Q: The target is the HTH LytTR-type domain-containing protein from Intestinibaculum porci: MMKIIDMNQMKEIKLEKHEIIYTESYLNTLHIYTAKAHYTIKGHLPAFCEQASLVRVHESYAINLRYLYDFDNHDVFLLNYDVRLPIGITYRTTFQDAYKHYFEE

The starting nanobody is: QVQLVESGGGLVQAGGSLRLSCAASGRSISTYTMAWFRQAPGKEREFVAAVRKDDITLYADSVKGRFTISRDNAKNTVFLQMNSLKPEDTAVYYCAALRGVRGARSPSGYQYWGQGTQVTVSS

A model of the two together, with the target as the first chain:
Amino acid sequence: MMKIIDMNQMKEIKLEKHEIIYTESYLNTLHIYTAKAHYTIKGHLPAFCEQASLVRVHESYAINLRYLYDFDNHDVFLLNYDVRLPIGITYRTTFQDAYKHYFEE
Amino acid sequence: QVQLVESGGGLVQAGGSLRLSCAASGRSISTYTMAWFRQAPGKEREFVAAVRKDDITLYADSVKGRFTISRDNAKNTVFLQMNSLKPEDTAVYYCAALRGVRGARSPSGYQYWGQGTQVTVSS
Repeated sequence: MMKIIDMNQMKEIKLEKHEIIYTESYLNTLHIYTAKAHYTIKGHLPAFCEQASLVRVHESYAINLRYLYDFDNHDVFLLNYDVRLPIGITYRTTFQDAYKHYFEE
Repeated sequence: QVQLVESGGGLVQAGGSLRLSCAASGRSISTYTMAWFRQAPGKEREFVAAVRKDDITLYADSVKGRFTISRDNAKNTVFLQMNSLKPEDTAVYYCAALRGVRGARSPSGYQYWGQGTQVTVSS
């Protein structure tokens, strides 16, 4: 369980790691997407990924492999293709290694 | 290698139920995505349901709410509970195994297949 301060509500929110579908980074702000809500926090994607056990797929995106449905050389697809996010060239190896560990080990 | 053998098919009246089983041998299914596909005469093999190694399930829209996929890793067996059967569910049902989740809704990604079991739903 994680505690975050959502910038929209200006209060502390308790968040389970398994609830997070993906996170988008924009400047010094992280947009955290779950099934029930969208939260916005101050922070940096690499540190948040370590805290939340997310996998970087792009300079601006990290995903929870629990919600991965498919991928090709260019994109990951979450939530039965409802969400499509790009795989950055420099993150391909990071994503492929995490995928193998999570699904093939 | 993984061998898959389906059973439990048969003839049933519309509105009825059947439970399909898929017995696996050779390797444990615990690290695989296991799936059911079906093929009616003259049609392409279509996705029905899958269960990932982390127990997350996927269903075709046409069977959601009526079919339930499950697995028993200790028995190395996968099940498909089919309720509220309709004549359009008539098909040969195939069990299949895939490492990972890439292309889990497409038959082309699956490495191992069973021989199939016939399900016939009469009106």

A: All structures and binding outcomes discussed here are computed, and none is measured.

Q: Numbering each chain sequentially, what does R52N/R102K do to the nanobody in the first round?

A: Predicted affinity increases. In CDR2, Arg52 hydrogen-bonds to the backbone of target Leu65, Arg66 and Leu68. The shorter Asn52 keeps the Arg66 bond and adds packing and a backbone hydrogen bond with target Tyr69. In CDR3, Lys102 stays against target Phe71 without arginine's hydrogen bonds. This round cannot separate the two substitutions, and both enter the parent sequence, the best design so far.

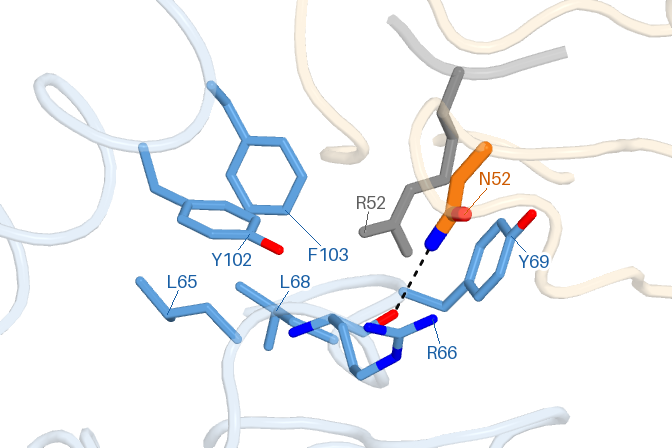
R52N near target Arg66, Leu68 and Tyr69, with the old side chain gray, the new one orange and target residues blue. Throughout, dashed lines are the polar contacts of just the one model drawn; some don't hold up in repeat predictions, and the text doesn't count them.

Q: What about R99G in CDR3?

A: Computed binding goes down sharply. Arg99 lies against target Glu104, whereas the glycine variant has no reliable placement. Losing that contact or loosening the loop could be responsible.

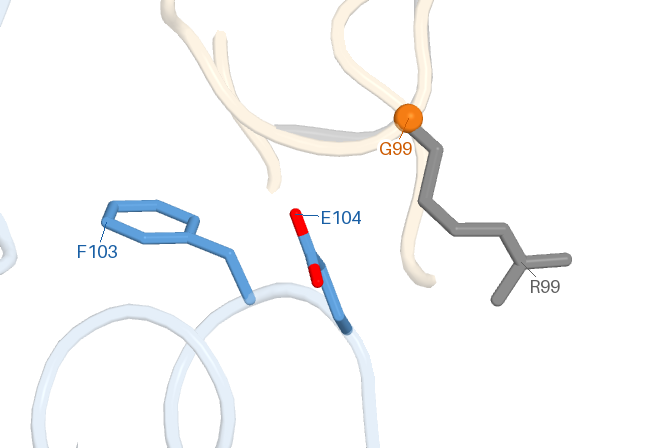
R99G beside target Phe103 and Glu104.

Q: And V101S, in the same loop?

A: It is computed to be favorable and is kept. Val101 rests against target Leu68, Tyr69 and Phe103. Serine retains the Phe103 contact and a backbone hydrogen bond to target Tyr99, and adds a bond to the Leu68 backbone. A small hydroxyl seems to suit this polar spot among hydrophobic side chains.

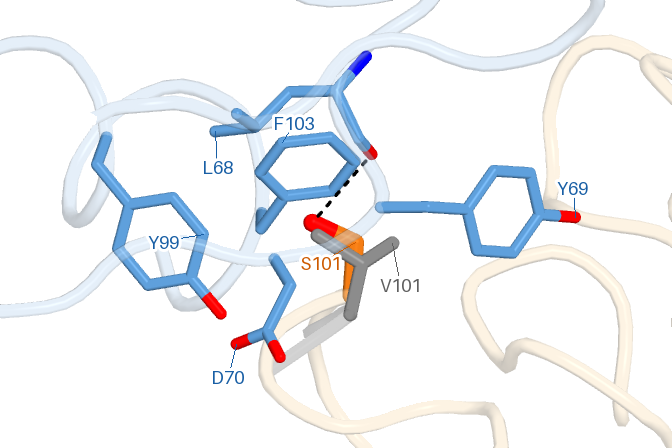
V101S among target Leu68, Tyr69, Tyr99 and Phe103.

Q: What happens on restoring arginine with N52R?

A: The variant scores far below the parent sequence. Asn52 bonds to target Arg66 and Tyr69, but with arginine no dependable complex emerges. Arginine fits in the starting design, so its cost here probably depends on the accompanying CDR3 substitutions.

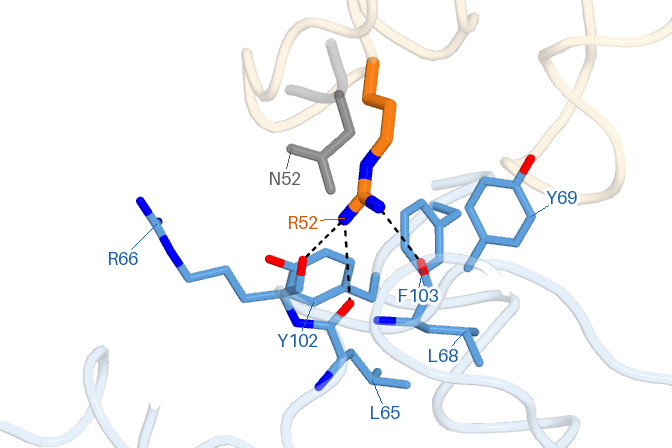
N52R near target Arg66, Leu68 and Tyr69.

Q: How does T33S/L58M fare?

A: Predicted affinity decreases. Thr33 in CDR1 only grazes target Tyr69, and serine makes no consistent contact. In CDR2, Met58 keeps leucine's contact with Tyr69 and reaches target Asn80, while binder Lys102 gains a bond to the target Phe71 backbone. These contacts do not explain the decline, and neither substitution can be blamed alone.

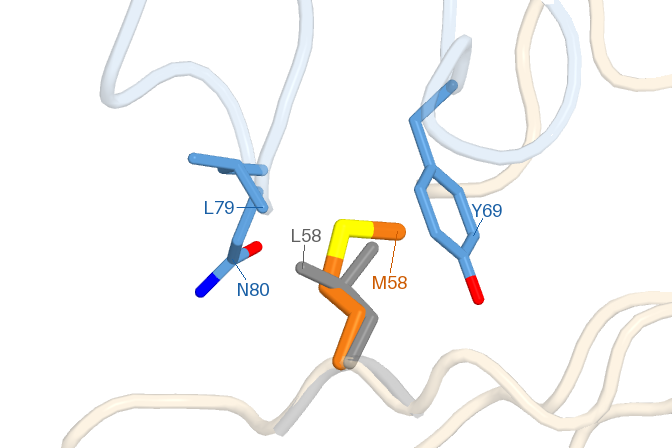
L58M beside target Tyr69, Leu79 and Asn80.

Q: What does A104R do in CDR3?

A: It is predicted to destabilize the complex greatly. Ala104 sits against target Tyr69, whereas arginine forms a salt bridge with target Glu104 in a different binding orientation. The original site probably lacks room for so long a side chain.

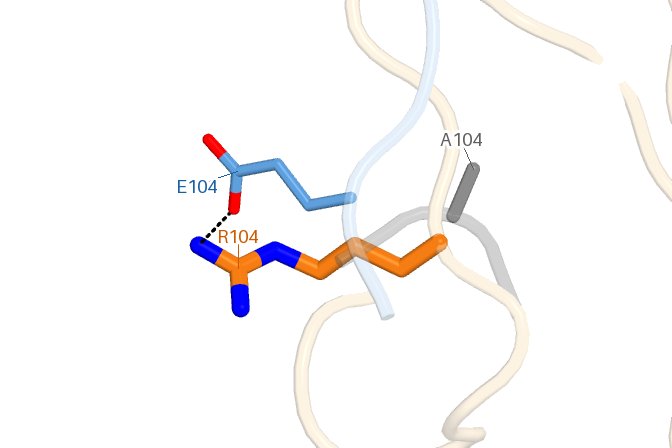
A104R with target Glu104, the old binder laid onto the new pose.

Q: And D54F in CDR2?

A: Computed binding goes down steeply. Asp54 hydrogen-bonds to target Tyr102 and, through its backbone, to target Arg66. Phenylalanine touches target Arg66 and Phe103 but makes neither bond, and binder Lys53 loses its packing against Tyr102. Hydrophobic contact apparently cannot replace this polar arrangement.

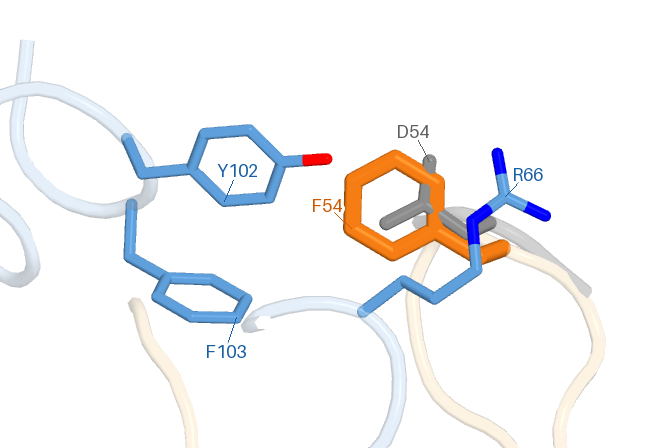
D54F near target Arg66, Tyr102 and Phe103.

Q: What comes of T31R in CDR1?

A: It scores above the parent sequence and is carried forward. Thr31 has no lasting contact with the target, while arginine hydrogen-bonds to the backbone of the target's terminal Glu105. Its length likely bridges the gap, and its positive charge may suit this acidic end of the chain.

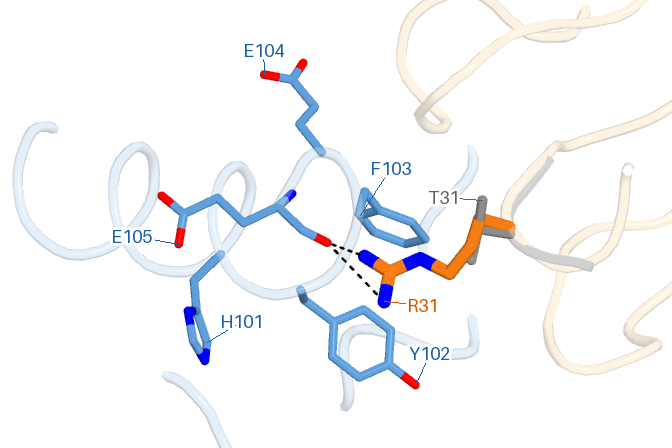
T31R alongside target His101 through Glu105.

Q: How about R105N in CDR3?

A: Predicted affinity is about the same, so Arg105 stays. Arginine bonds to target Asn80 and leans on Tyr81, while asparagine contacts target Tyr69 instead. Binder Ser101 gains a backbone bond with target Asp70, but binder Asn52 and Ile56 lose contacts with Tyr69. The gains and losses may cancel.

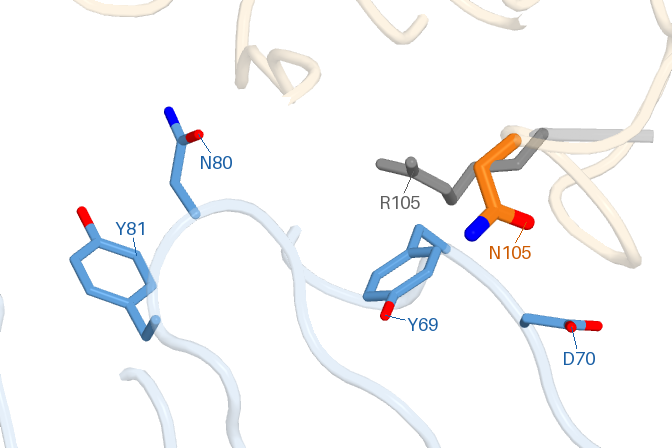
R105N near target Tyr69, Asn80 and Tyr81.

Q: What does the reversal K102R do?

A: Computed binding is essentially unchanged, and lysine remains. Both residues lie against target Phe71 and bond through their backbone to target Tyr99. Arginine's extra bond to the Phe71 backbone brings no evident benefit. This suggests that R52N drives the first round's gain, although the surrounding sequence now differs.

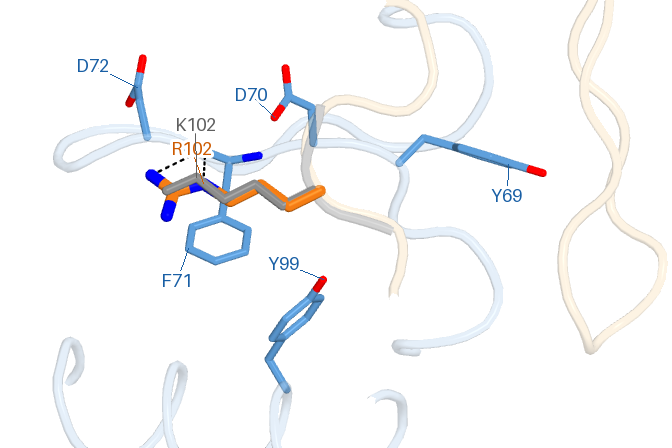
K102R beside target Phe71 and Tyr99.

Q: And S101D?

A: It is computed to be highly unfavorable. Aspartate touches target Tyr69 and Phe103 and keeps the backbone bond to Tyr99, but loses serine's bond to the target Leu68 backbone. A carboxylate cannot donate a hydrogen bond as a hydroxyl does, and burying its charge is probably costly.

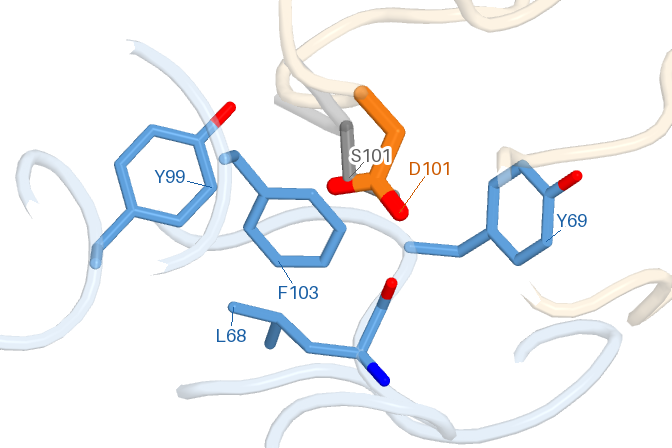
S101D among target Leu68, Tyr69, Tyr99 and Phe103.

Q: What is the effect of Y59D in CDR2?

A: It scores about level with the parent sequence and is not adopted. Either residue bonds to target Asn80 through its own backbone, which may be why the side chain matters little. Contacts gained elsewhere, including binder Asp54 against target Tyr102, yield no clear advantage.

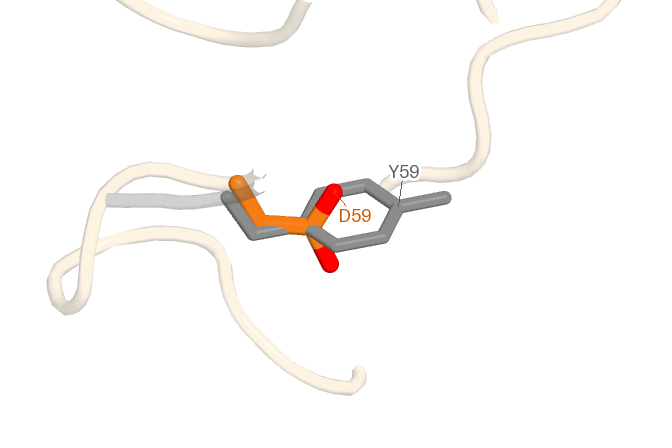
Y59D, with no target residue close enough to be drawn.

Q: How does R99G behave in the current parent sequence?

A: Predicted affinity again decreases sharply. Arg99 now only brushes target Phe103, Glu104 and Glu105, yet glycine leaves the binding arrangement uncertain. Such light contacts hardly explain the loss, so the residue may help maintain the shape of CDR3.

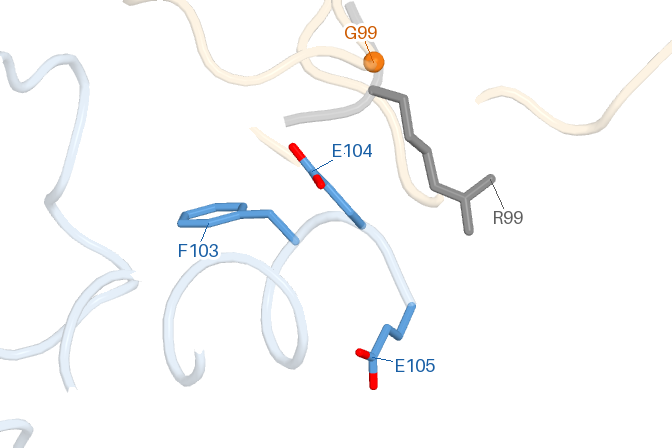
R99G near target Phe103, Glu104 and Glu105, the variant laid onto the earlier design's pose.

Q: What about G100Y, next door?

A: This scores far below the parent sequence. Gly100 skims target Tyr99 and Phe103. Tyrosine reaches target Glu104, but binder Lys102 loses its backbone bond to Tyr99. The ring may crowd the loop, or the loop may need a conformation that glycine adopts more easily.

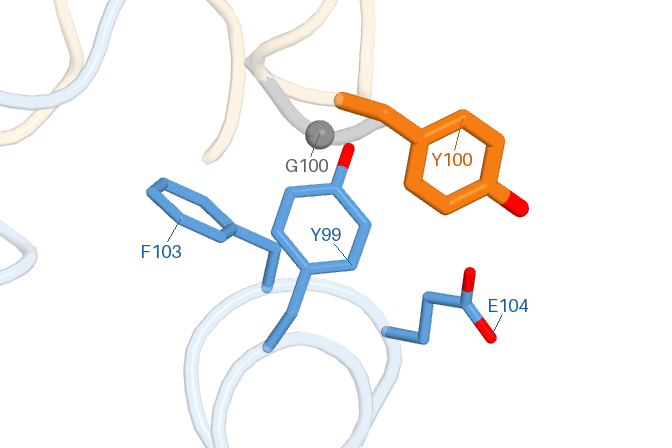
G100Y beside target Tyr99, Phe103 and Glu104.

Q: And L58I?

A: Computed binding goes up, and isoleucine joins the parent sequence. Leu58 contacts target Tyr69 and Asn80, and Ile58 adds target Leu79. Binder Ala50 also settles against Tyr69, and binder Ser101 gains a backbone bond with target Asp70. Branching nearer the backbone seems to fit this patch more snugly.

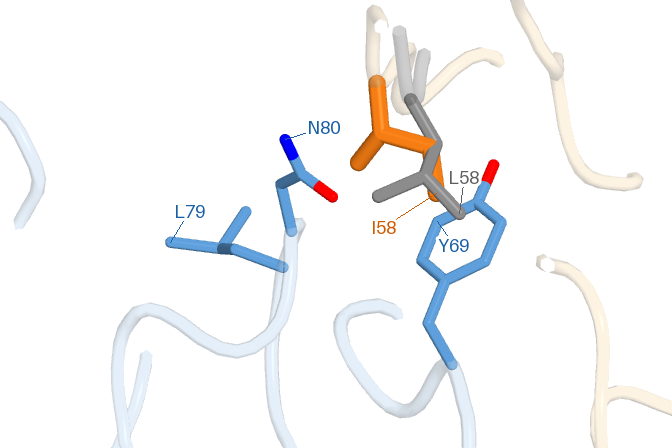
L58I beside target Tyr69, Leu79 and Asn80.

Q: What does I58L/S101Q do?

A: The pair is predicted to destabilize the complex severely. Leu58 lacks isoleucine's contact with target Asn80, and Gln101 loses serine's bonds to target Leu68 and Asp70. Binder Ala50 and Asn52 also lose their hold on target Tyr69. Leucine is tolerated in earlier designs, which casts suspicion on the larger glutamine, though this round does not isolate it.

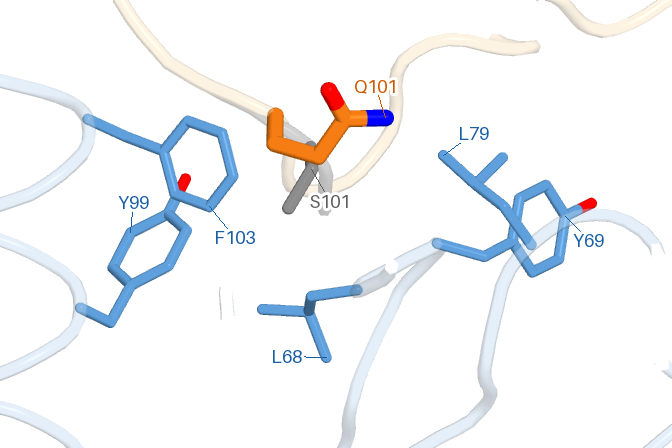
S101Q among target Leu68, Tyr69, Tyr99 and Phe103.

Q: How does N52F fare?

A: It is computed to be very unfavorable. Asn52 bonds to target Arg66 and Tyr69, while the phenylalanine variant cannot be placed with confidence. As with arginine in the fourth round, bulk may be the problem, and the ring also lacks asparagine's hydrogen-bonding amide.

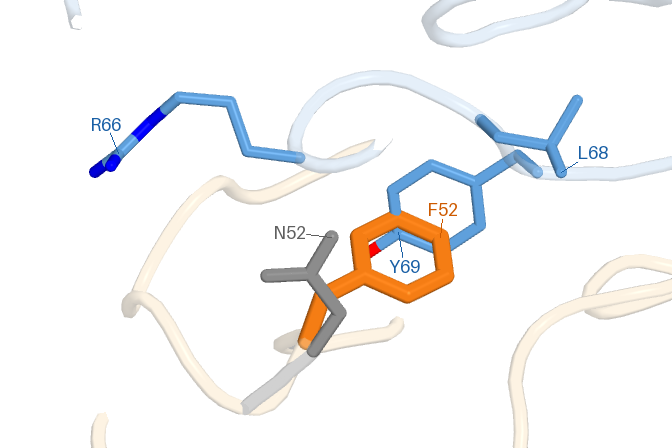
N52F near target Arg66, Leu68 and Tyr69, the variant laid onto the earlier design's pose.

Q: Which design is best overall?

A: The one carrying T31R/R52N/L58I/V101S/R102K. It scores far above the starting nanobody, and its interface is predicted with confidence. Its sequence is: QVQLVESGGGLVQAGGSLRLSCAASGRSISRYTMAWFRQAPGKEREFVAAVNKDDITIYADSVKGRFTISRDNAKNTVFLQMNSLKPEDTAVYYCAALRGSKGARSPSGYQYWGQGTQVTVSS

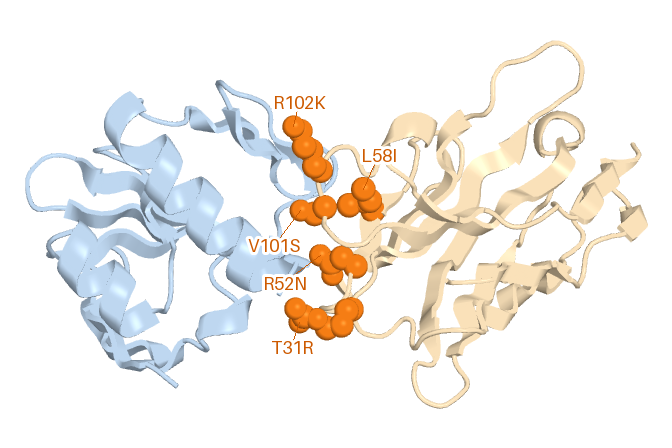
The whole final complex, with the target pale blue, the binder pale orange and the side chains that differ from the start as orange spheres.

Q: What does this target want from a binder?

A: The predictions favor a close fit around target Tyr69, supplied by binder Ala50, Asn52, Ile56, Ile58, Ser101 and Ala104. Compact polar residues are preferred at binder positions 52 and 101, where they bond to the target backbone, with a branched hydrophobic isoleucine at 58 and a small residue at 104. Toward the target's C-terminus, the predictions favor hydrogen bonds from binder Asp54, Arg31 and Arg99. Binder position 102 accepts lysine or arginine against target Phe71, and positions 59 and 105 tolerate the substitutions tried.

They disfavor bulky residues at binder positions 52, 100 and 104, phenylalanine at 54, glycine at 99, and aspartate or probably glutamine at 101.